# Binding a basic surface on ribosomal protein uL22

A phenylalanine on a loop, with lysine and arginine close by, marked the site on the target, large ribosomal subunit protein uL22. The binder was a helical miniprotein of 86 residues.

Target sequence: MQVLIKRNGMKRSKFHRERKEKLATMPVYEARAVAKFVRISPRKARSVANSIKGKNVSEAFTILEFSPKKAARLIKNVLKSAVANAVNNHGLNEENLYVYTCYVNDGPRMKRIWPRGRGSADIIQKRMSHITVIVRDKEAEKAAKEEK

Starting binder: MTEQQKLDFASLLEFFNEELDDFEEAGASWEDFEEWVEKMKDYWILLQVEDGEPYSEKLIKRAEGYFNAIMEVLKKKFDKWLEENQ

Folding the sequences together gives this model.
Amino acid sequence: MQVLIKRNGMKRSKFHRERKEKLATMPVYEARAVAKFVRISPRKARSVANSIKGKNVSEAFTILEFSPKKAARLIKNVLKSAVANAVNNHGLNEENLYVYTCYVNDGPRMKRIWPRGRGSADIIQKRMSHITVIVRDKEAEKAAKEEK
Amino acid sequence: MTEQQKLDFASLLEFFNEELDDFEEAGASWEDFEEWVEKMKDYWILLQVEDGEPYSEKLIKRAEGYFNAIMEVLKKKFDKWLEENQ
């Protein structure tokens, strides 16, 4: 498989500025985690991601734990990391956490060309996803909005 | 390791664990798999920079550490597979 490597540096100043602005405006009552290069098609991942949006994290973990889908296990790992970020890095209360959103971006398609054997290349395309889970502490969010 | 670094490593390990199964079933050698993983490391580094991580020796060393650790785990799996499928 050939991997098309994107050229670094061209027209990148806008990317960097926008990302820095996004990070600087993140609310103190939320945390996120992103899993990149997850080996699941975006459509399959979105189906599961939609099922946990808006749920408190206890309920979200239950939904993911009892789902037989591959995406549920993968998203559960991302949710665990988002909760750990919320508690350990942001000081939020796990009991108050809910899934504010869970969304999936298309990842690259990985093409593999088998270098051996039969005199012809076999091309295998693998769909991948980038999965983001954002959790919020509903009491911290409420308090922050009341202060304005 | 930060929580994001732990997640990055776990995600890459799961990805390559599944890819190794495909390589084994296709009859590809360990060397074929190693070469492919090295290309993927370069791509992973590019994506981190596109996401705003400074291109630096720190990023490169982290990528090397992740990918070396992954290869150690998967080599043990591959050797076991060869032993069982003589």
């Amino acid at each position: 498989m050939q991997v098309l490597i994107k050229r670094n540096g061209m027209k990148r100043s806008k990317f960097h500025r926008e990302r820095k602005e996004k990070l600087a405006t993140m609310p103190v009552y939320e945390a996120r985690a992103v899993a990149k290069f997850v080996r699941i098609s975006p459509r399959k991942a979105r189906s599961v991601a939609n099922s946990i949006k808006g749920k408190n994290v206890s309920e979200a973990f239950t939904i993911l734990e009892f789902s037989p889908k591959k995406a549920a296990r993968l998203i559960k790992n991302v949710l665990k990391s988002a909760v750990a970020n919320a508690v350990n890095n942001h000081g939020l209360n796990e009991e108050n956490l809910y899934v504010y959103t869970c969304y999936v971006n298309d990842g690259p398609r990985m093409k593999r060309i088998w270098p051996r054997g039969r005199g012809s290349a076999d091309i295998i395309q693998k769909r991948m996803s980038h999965i983001t889970v954002i959790v919020r502490d509903k009491e911290a969010e409420k308090a922050a909005k009341e202060e304005k | 390791m930060t929580e994001q670094q732990k997640l990055d490593f776990a995600s890459l390990l799961e990805f390559f664990n599944e890819e190794l199964d495909d390589f084994e079933e296709a009859g590809a050698s360990w060397e074929d798999f190693e070469e492919w993983v090295e290309k993927m490391k370069d791509y992973w580094i590019l994506l981190q920079v596109e996401d705003g991580e400074p291109y630096s020796e720190k990023l490169i060393k982290r990528a090397e550490g992740y990918f070396n650790a992954i290869m150690e785990v998967l080599k043990k799996k591959f050797d076991k597979w060869l032993e069982e499928n003589q």

All structures and binding outcomes here were predicted by computer rather than measured. Each step mutated the reference, meaning the best binder so far, and mutations were carried forward only where stated.

## 1. p.Glu18Asp and p.Asp22Glu

In binder helix 1, Glu18 formed salt bridges with target Arg39 and Lys70, and Asp22 with target Arg39 and Lys126. Predicted affinity following the swap turned out about the same. Asp18 reached only Lys70, while Glu22 kept both partners. Retaining the charges probably cushioned the changes in length.

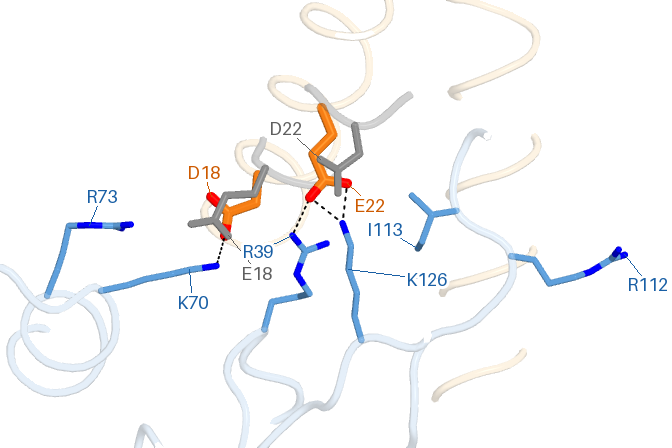
p.Glu18Asp and p.Asp22Glu, with old side chains gray, new ones orange and target residues, including Arg39, Lys70 and Lys126, blue. Each close-up shows one of several predicted models, with close polar atoms joined by dashes; some don't hold up in repeat predictions, and the text doesn't count them.

## 2. p.Glu50Gln

Glu50, in helix 2, grazed target Arg19. The modelled interaction benefited, and this variant became the reference. Gln50 only brushed target Pro108 and Arg109, but the binder shifted, bringing its Tyr43 onto target Ile113 and its Leu47 onto target Met128. The gain may therefore have been indirect.

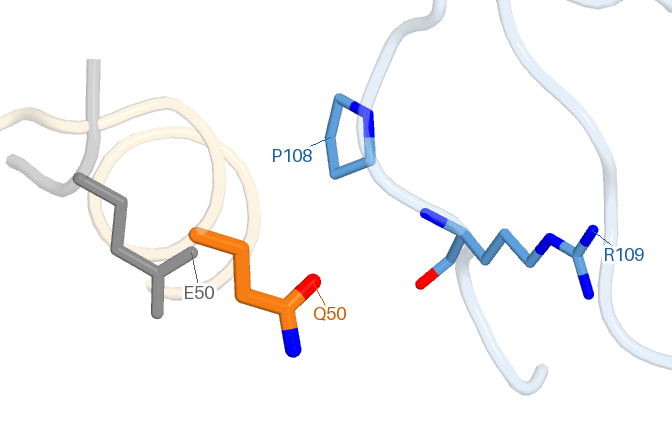
p.Glu50Gln near target Pro108 and Arg109, with the old binder superimposed on the new pose.

## 3. p.Asp22Met and p.Glu35Gln

Asp22 now paired with target Arg39, Arg112 and Lys126, whereas Glu35 had no lasting partner. In this variant, the predicted interaction was greatly weakened. The binder moved, Met22 lay against target Arg112 and Lys126, and Gln35 stayed unengaged. Lost salt bridges were the likelier cause, though neither mutation was tested alone.

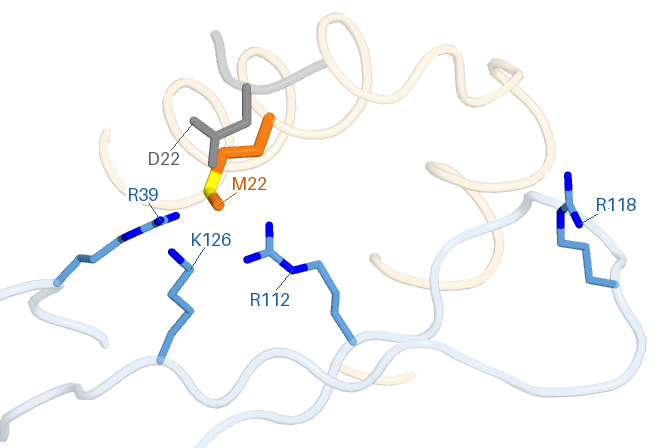
p.Asp22Met among target Arg39, Arg112 and Lys126.

## 4. p.Glu19Ala

Glu19, in helix 1, formed a salt bridge with target Arg39. In computed binding, the variant was improved, and it became the reference. Ala19 met target Ile124, and binder Leu12, Phe15 and Phe16 settled onto target Phe37 as the pose shifted. This hydrophobic packing plausibly outweighed the lost charge pair.

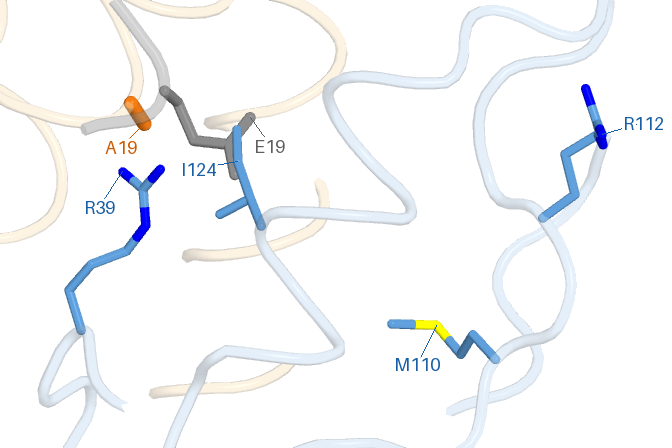
p.Glu19Ala beside target Arg39 and Ile124.

## 5. p.Gln50Arg and p.Gly52Ser

Neither Gln50 nor Gly52, in the loop after helix 2, touched the target consistently. Predicted affinity following these mutations turned out far lower. Arg50 skimmed target His130 and Ser52 found no partner, so the contacts left the loss unexplained.

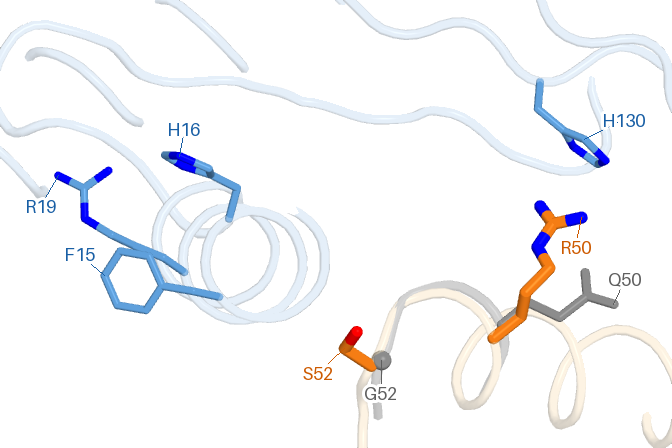
p.Gln50Arg and p.Gly52Ser with target Arg19 and His130.

## 6. p.Phe23Val and p.Trp36Lys

Phe23, in helix 1, rested on target Ile124, and Trp36, in helix 2, on target Ile113, Ala121 and Ile124. The modelled interaction suffered badly, and the binder could not be placed reliably. Replacing both aromatic rings, one with a positive charge near a basic loop, probably dismantled a hydrophobic patch.

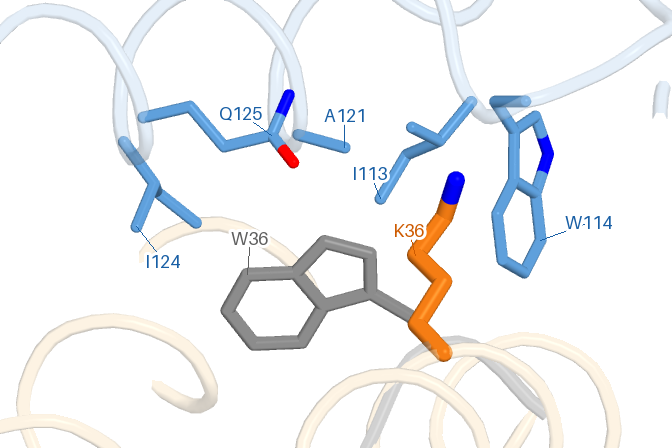
p.Trp36Lys overlaid on the earlier pose, with target Ile113, Ala121 and Ile124.

## 7. p.Asp22Phe

Asp22 had a salt bridge to target Arg39, a backbone hydrogen bond to target Ser120 and contact with target Ile124. In this variant, the predicted interaction was sharply weakened. Phe22 lay on target Trp114 and Ile123 in an altered pose, and binder Glu18 lost target Lys70. Aromatic packing apparently could not replace the charge pairs.

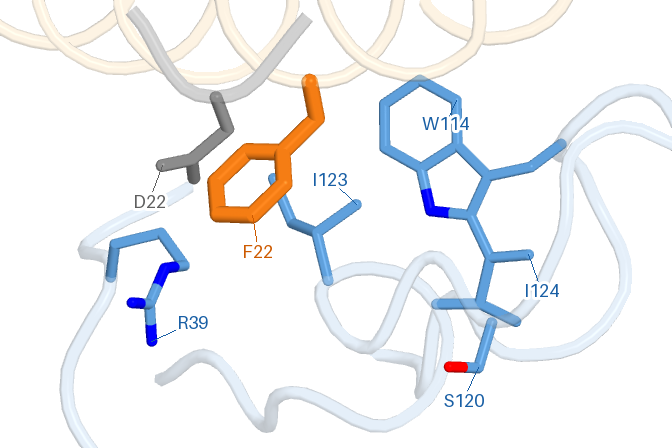
p.Asp22Phe with target Arg39, Trp114 and Ile123.

## 8. p.Trp36Phe and p.Asp51Ser

Trp36 covered target Ile113, Ala121 and Ile124, while Asp51, ending helix 2, paired with target Lys36. In computed binding, the variant was severely impaired. Phe36 met target Met110 and Trp114 instead, and Ser51 held Lys36 by a hydrogen bond. The smaller ring, the missing charge or both could have been responsible.

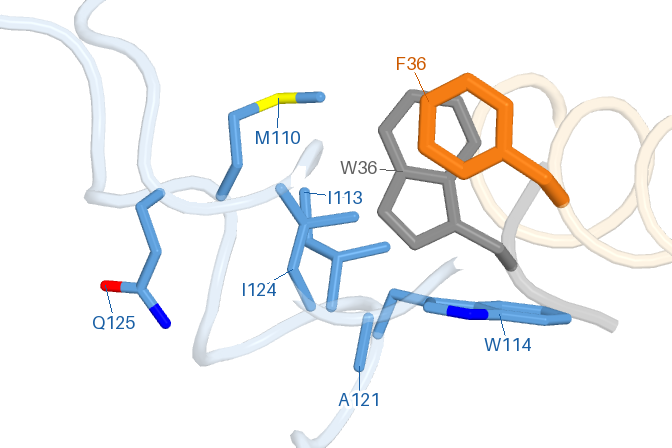
p.Trp36Phe among target Met110, Ile113, Trp114 and Ile124.

## 9. p.Ala19Glu and p.Phe78Tyr

Ala19 touched target Ile124, and Phe78, in helix 3, had no regular target contact. Predicted affinity following these mutations turned out higher, and the variant became the reference. Glu19 regained target Arg39, while binder Phe23, Ala28 and Trp36 picked up target Arg112, Trp114 and Met110, respectively. Only Tyr78 distinguished this binder from that of step 2, suggesting that it helped. It remained off the interface, so its contacts did not explain how.

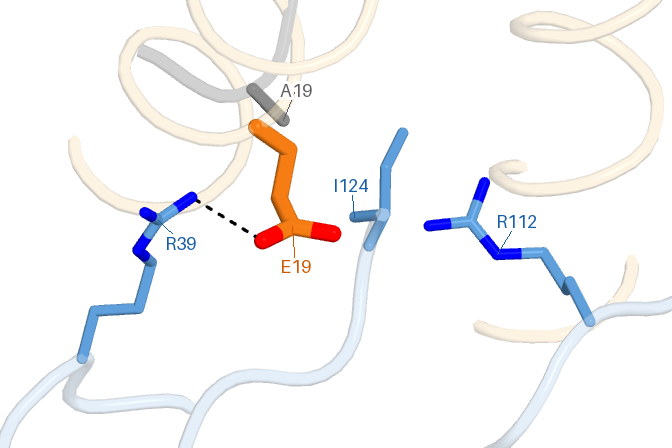
p.Ala19Glu with target Arg39, Arg112 and Ile124.

## 10. p.Glu14Pro

Glu14, midway along helix 1, formed a salt bridge with target Arg73. The modelled interaction suffered heavily, and no dependable pose emerged. Proline lacks both a charge and a backbone amide hydrogen, so it probably disturbed the helix as well as removing the bridge.

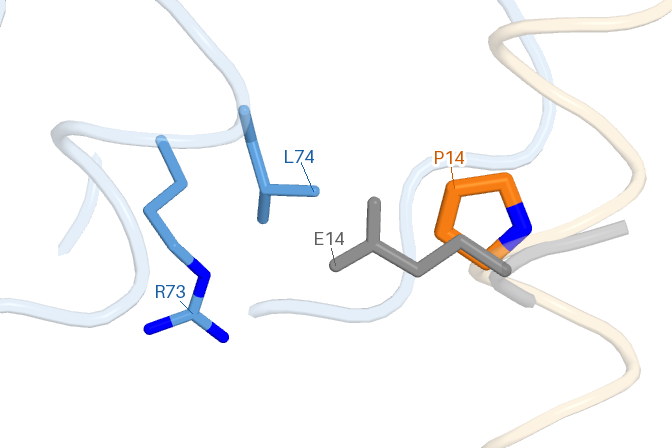
p.Glu14Pro beside target Arg73 and Leu74.

## 11. p.Ala26Lys and p.Trp36Phe

Ala26, late in helix 1, made a backbone hydrogen bond to target Arg116, and Trp36 leaned on target Met110 and Arg112. In this variant, the predicted interaction was weakened. Lys26 lay against target Trp114, while Phe36 scarcely reached Met110. Thinner packing and the lost hydrogen bond may both have contributed.

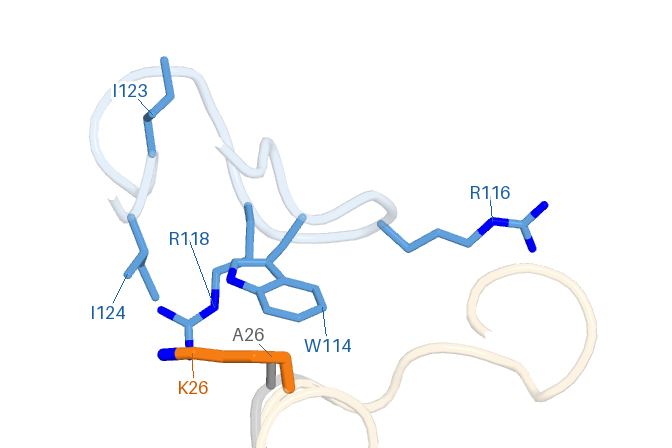
p.Ala26Lys near target Trp114 and Arg116.

## 12. p.Met40Tyr and p.Trp44Phe

Both helix 2 residues pressed on target Phe37, with Met40 also reaching target Met110 and Met128. In computed binding, the variant was greatly impaired. The replacements kept those partners, but binder Phe16 lost target Phe37 and binder Asp32 lost target Trp114. Reshaping this cluster seemingly cost more than new salt bridges elsewhere repaid.

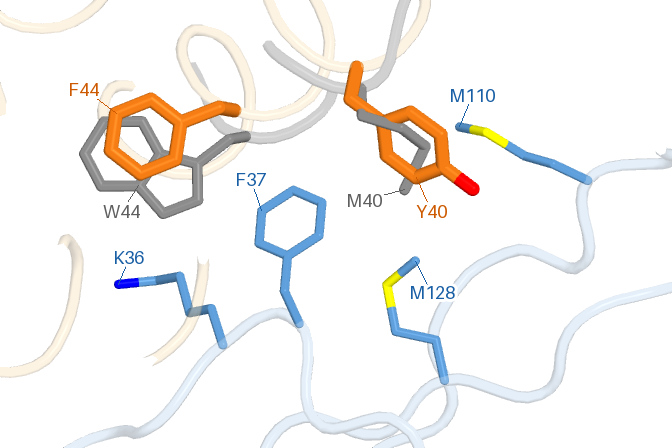
p.Met40Tyr and p.Trp44Phe with target Phe37, Met110 and Met128.

## 13. p.Gly52Trp

Gly52 lay just within reach of target Lys20 and Leu23. Predicted affinity following the mutation turned out much lower, with no trustworthy placement of the binder. Tryptophan may have crowded that target helix, or the binder's loop may have needed glycine's flexibility.

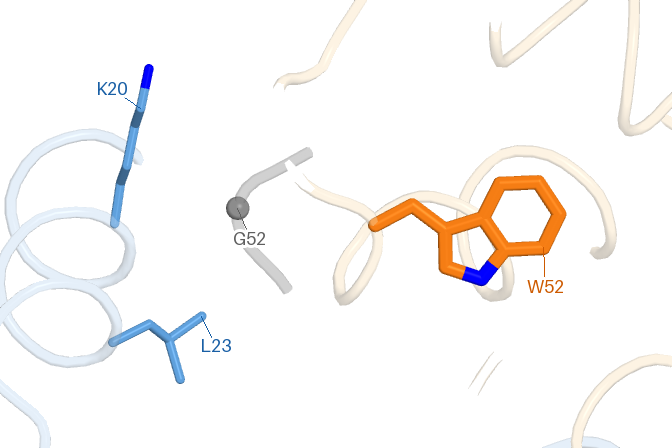
p.Gly52Trp overlaid on the earlier pose, beside target Lys20 and Leu23.

## 14. p.Leu7Tyr and p.Ala26Arg

Leu7, in helix 1, nestled against target Ala35, Val78 and Ser81, and Ala26 hydrogen-bonded to target Arg116. The modelled interaction suffered severely, leaving the pose uncertain. Tyrosine might have overfilled the leucine's niche, or arginine might have repelled Arg116.

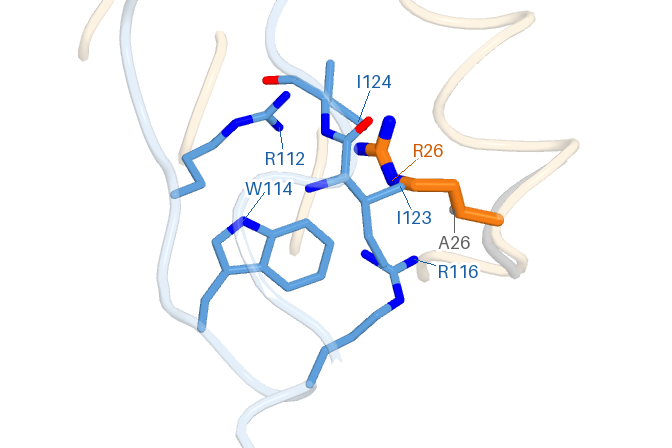
p.Ala26Arg overlaid on the earlier pose, near target Trp114 and Arg116.

## 15. p.Asp51Val and p.Gly52Trp

Asp51 formed salt bridges with target Arg19 and Lys36, while Gly52 brushed target Lys20 and Leu23. In this variant, the predicted interaction was drastically weakened, and no convincing complex emerged. Trp52 alone had already done the same, so the cost of losing the aspartate could not be judged.

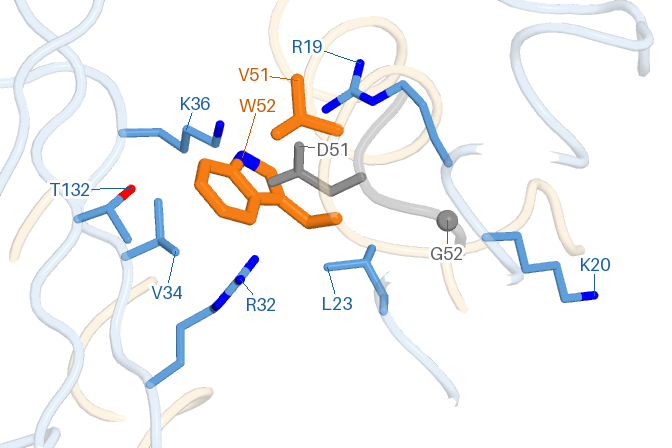
p.Asp51Val and p.Gly52Trp overlaid on the earlier pose, with target Arg19, Lys20, Leu23 and Lys36.

## 16. p.Ser11Thr and p.Ala26Lys

Ser11, in helix 1, lightly touched target Ala35, Lys36 and Phe37, and Ala26 had its backbone bond to target Arg116. In computed binding, the variant was strongly impaired. Thr11 met target Val38, while Lys26 lay on target Trp114, close to Arg116. Repulsion was a plausible cause, since every variant with a basic residue 26 fared worse, although each carried a second mutation.

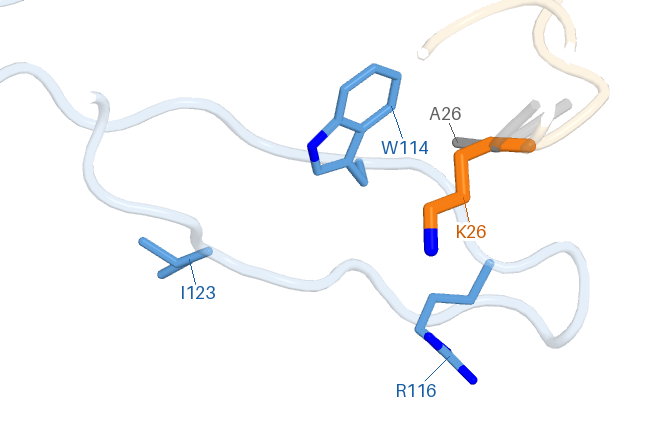
p.Ala26Lys with target Trp114, Arg116 and Ile123.

## 17. p.Asp22Val

Asp22 paired with target Arg39 and rested on target Ile124. Predicted affinity following the mutation turned out far lower. Val22 hardly reached either, and neighboring binder residues lost packing on target Arg112 and Trp114. As with methionine and phenylalanine, the missing carboxylate was the likely reason.

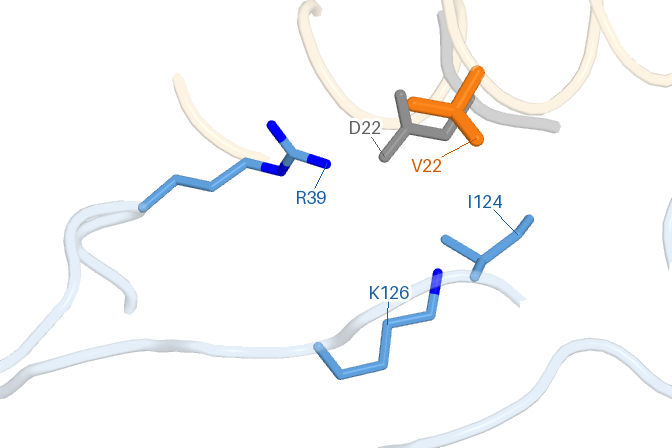
p.Asp22Val with target Arg39, Ile124 and Lys126.

## 18. p.Ser11Thr and p.Asp32Glu

Ser11 skimmed target Ala35 through Phe37, and Asp32, in helix 2, lay against target Trp114. The modelled interaction was essentially unaffected. Thr11 made only light contacts and Glu32 kept Trp114, so these conservative changes seemed tolerable. That pointed further toward Lys26 as the problem in step 16.

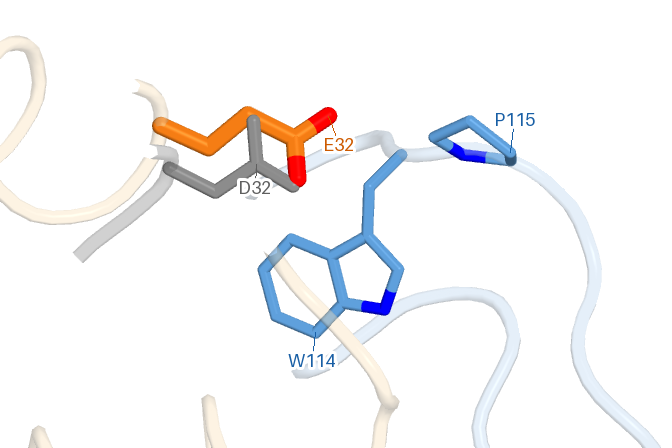
p.Asp32Glu beside target Trp114 and Pro115.

## What the target wanted from a binder

The best design came from step 9. It differed from the start by p.Glu50Gln and p.Phe78Tyr and was predicted to bind far better, with a confidently modelled interface.

Final binder: MTEQQKLDFASLLEFFNEELDDFEEAGASWEDFEEWVEKMKDYWILLQVQDGEPYSEKLIKRAEGYFNAIMEVLKKKYDKWLEENQ

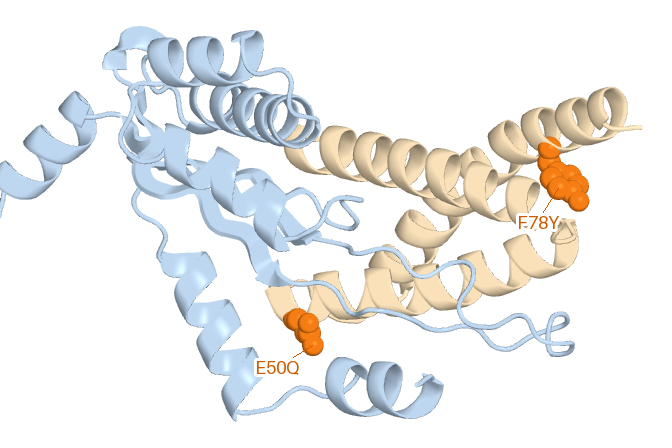
The final complex, with the target pale blue, the binder pale orange and side chains that differ from the start as orange spheres.

The predictions favored a hydrophobic cradle for target Phe37, built from binder Leu12, Phe15, Phe16, Met40, Tyr43, Trp44 and Leu47. On one side, binder Leu7 fitted against target Ala35 and Val78. On the other, the aromatic binder residues Phe23 and Trp36 covered the target loop bearing Met110, Arg112 and Trp114.

Around this core, they favored acids facing the target's bases: binder Glu14 for target Arg73, binder Glu18 and Asp22 for target Arg39, and binder Asp51 for target Arg19 and Lys36. The case for an acid was clearest at binder position 22, whereas position 19 also accepted alanine. Binder Gln50 and Tyr78 were preferred, apparently for indirect reasons.

The predictions disfavored hydrophobic residues at binder position 22, proline at 14 and tryptophan at 52. On the weaker evidence of paired mutations, they also argued against positive charge at 26, smaller side chains at 23 and 36, extra bulk at 7 and reshaping of positions 40 and 44.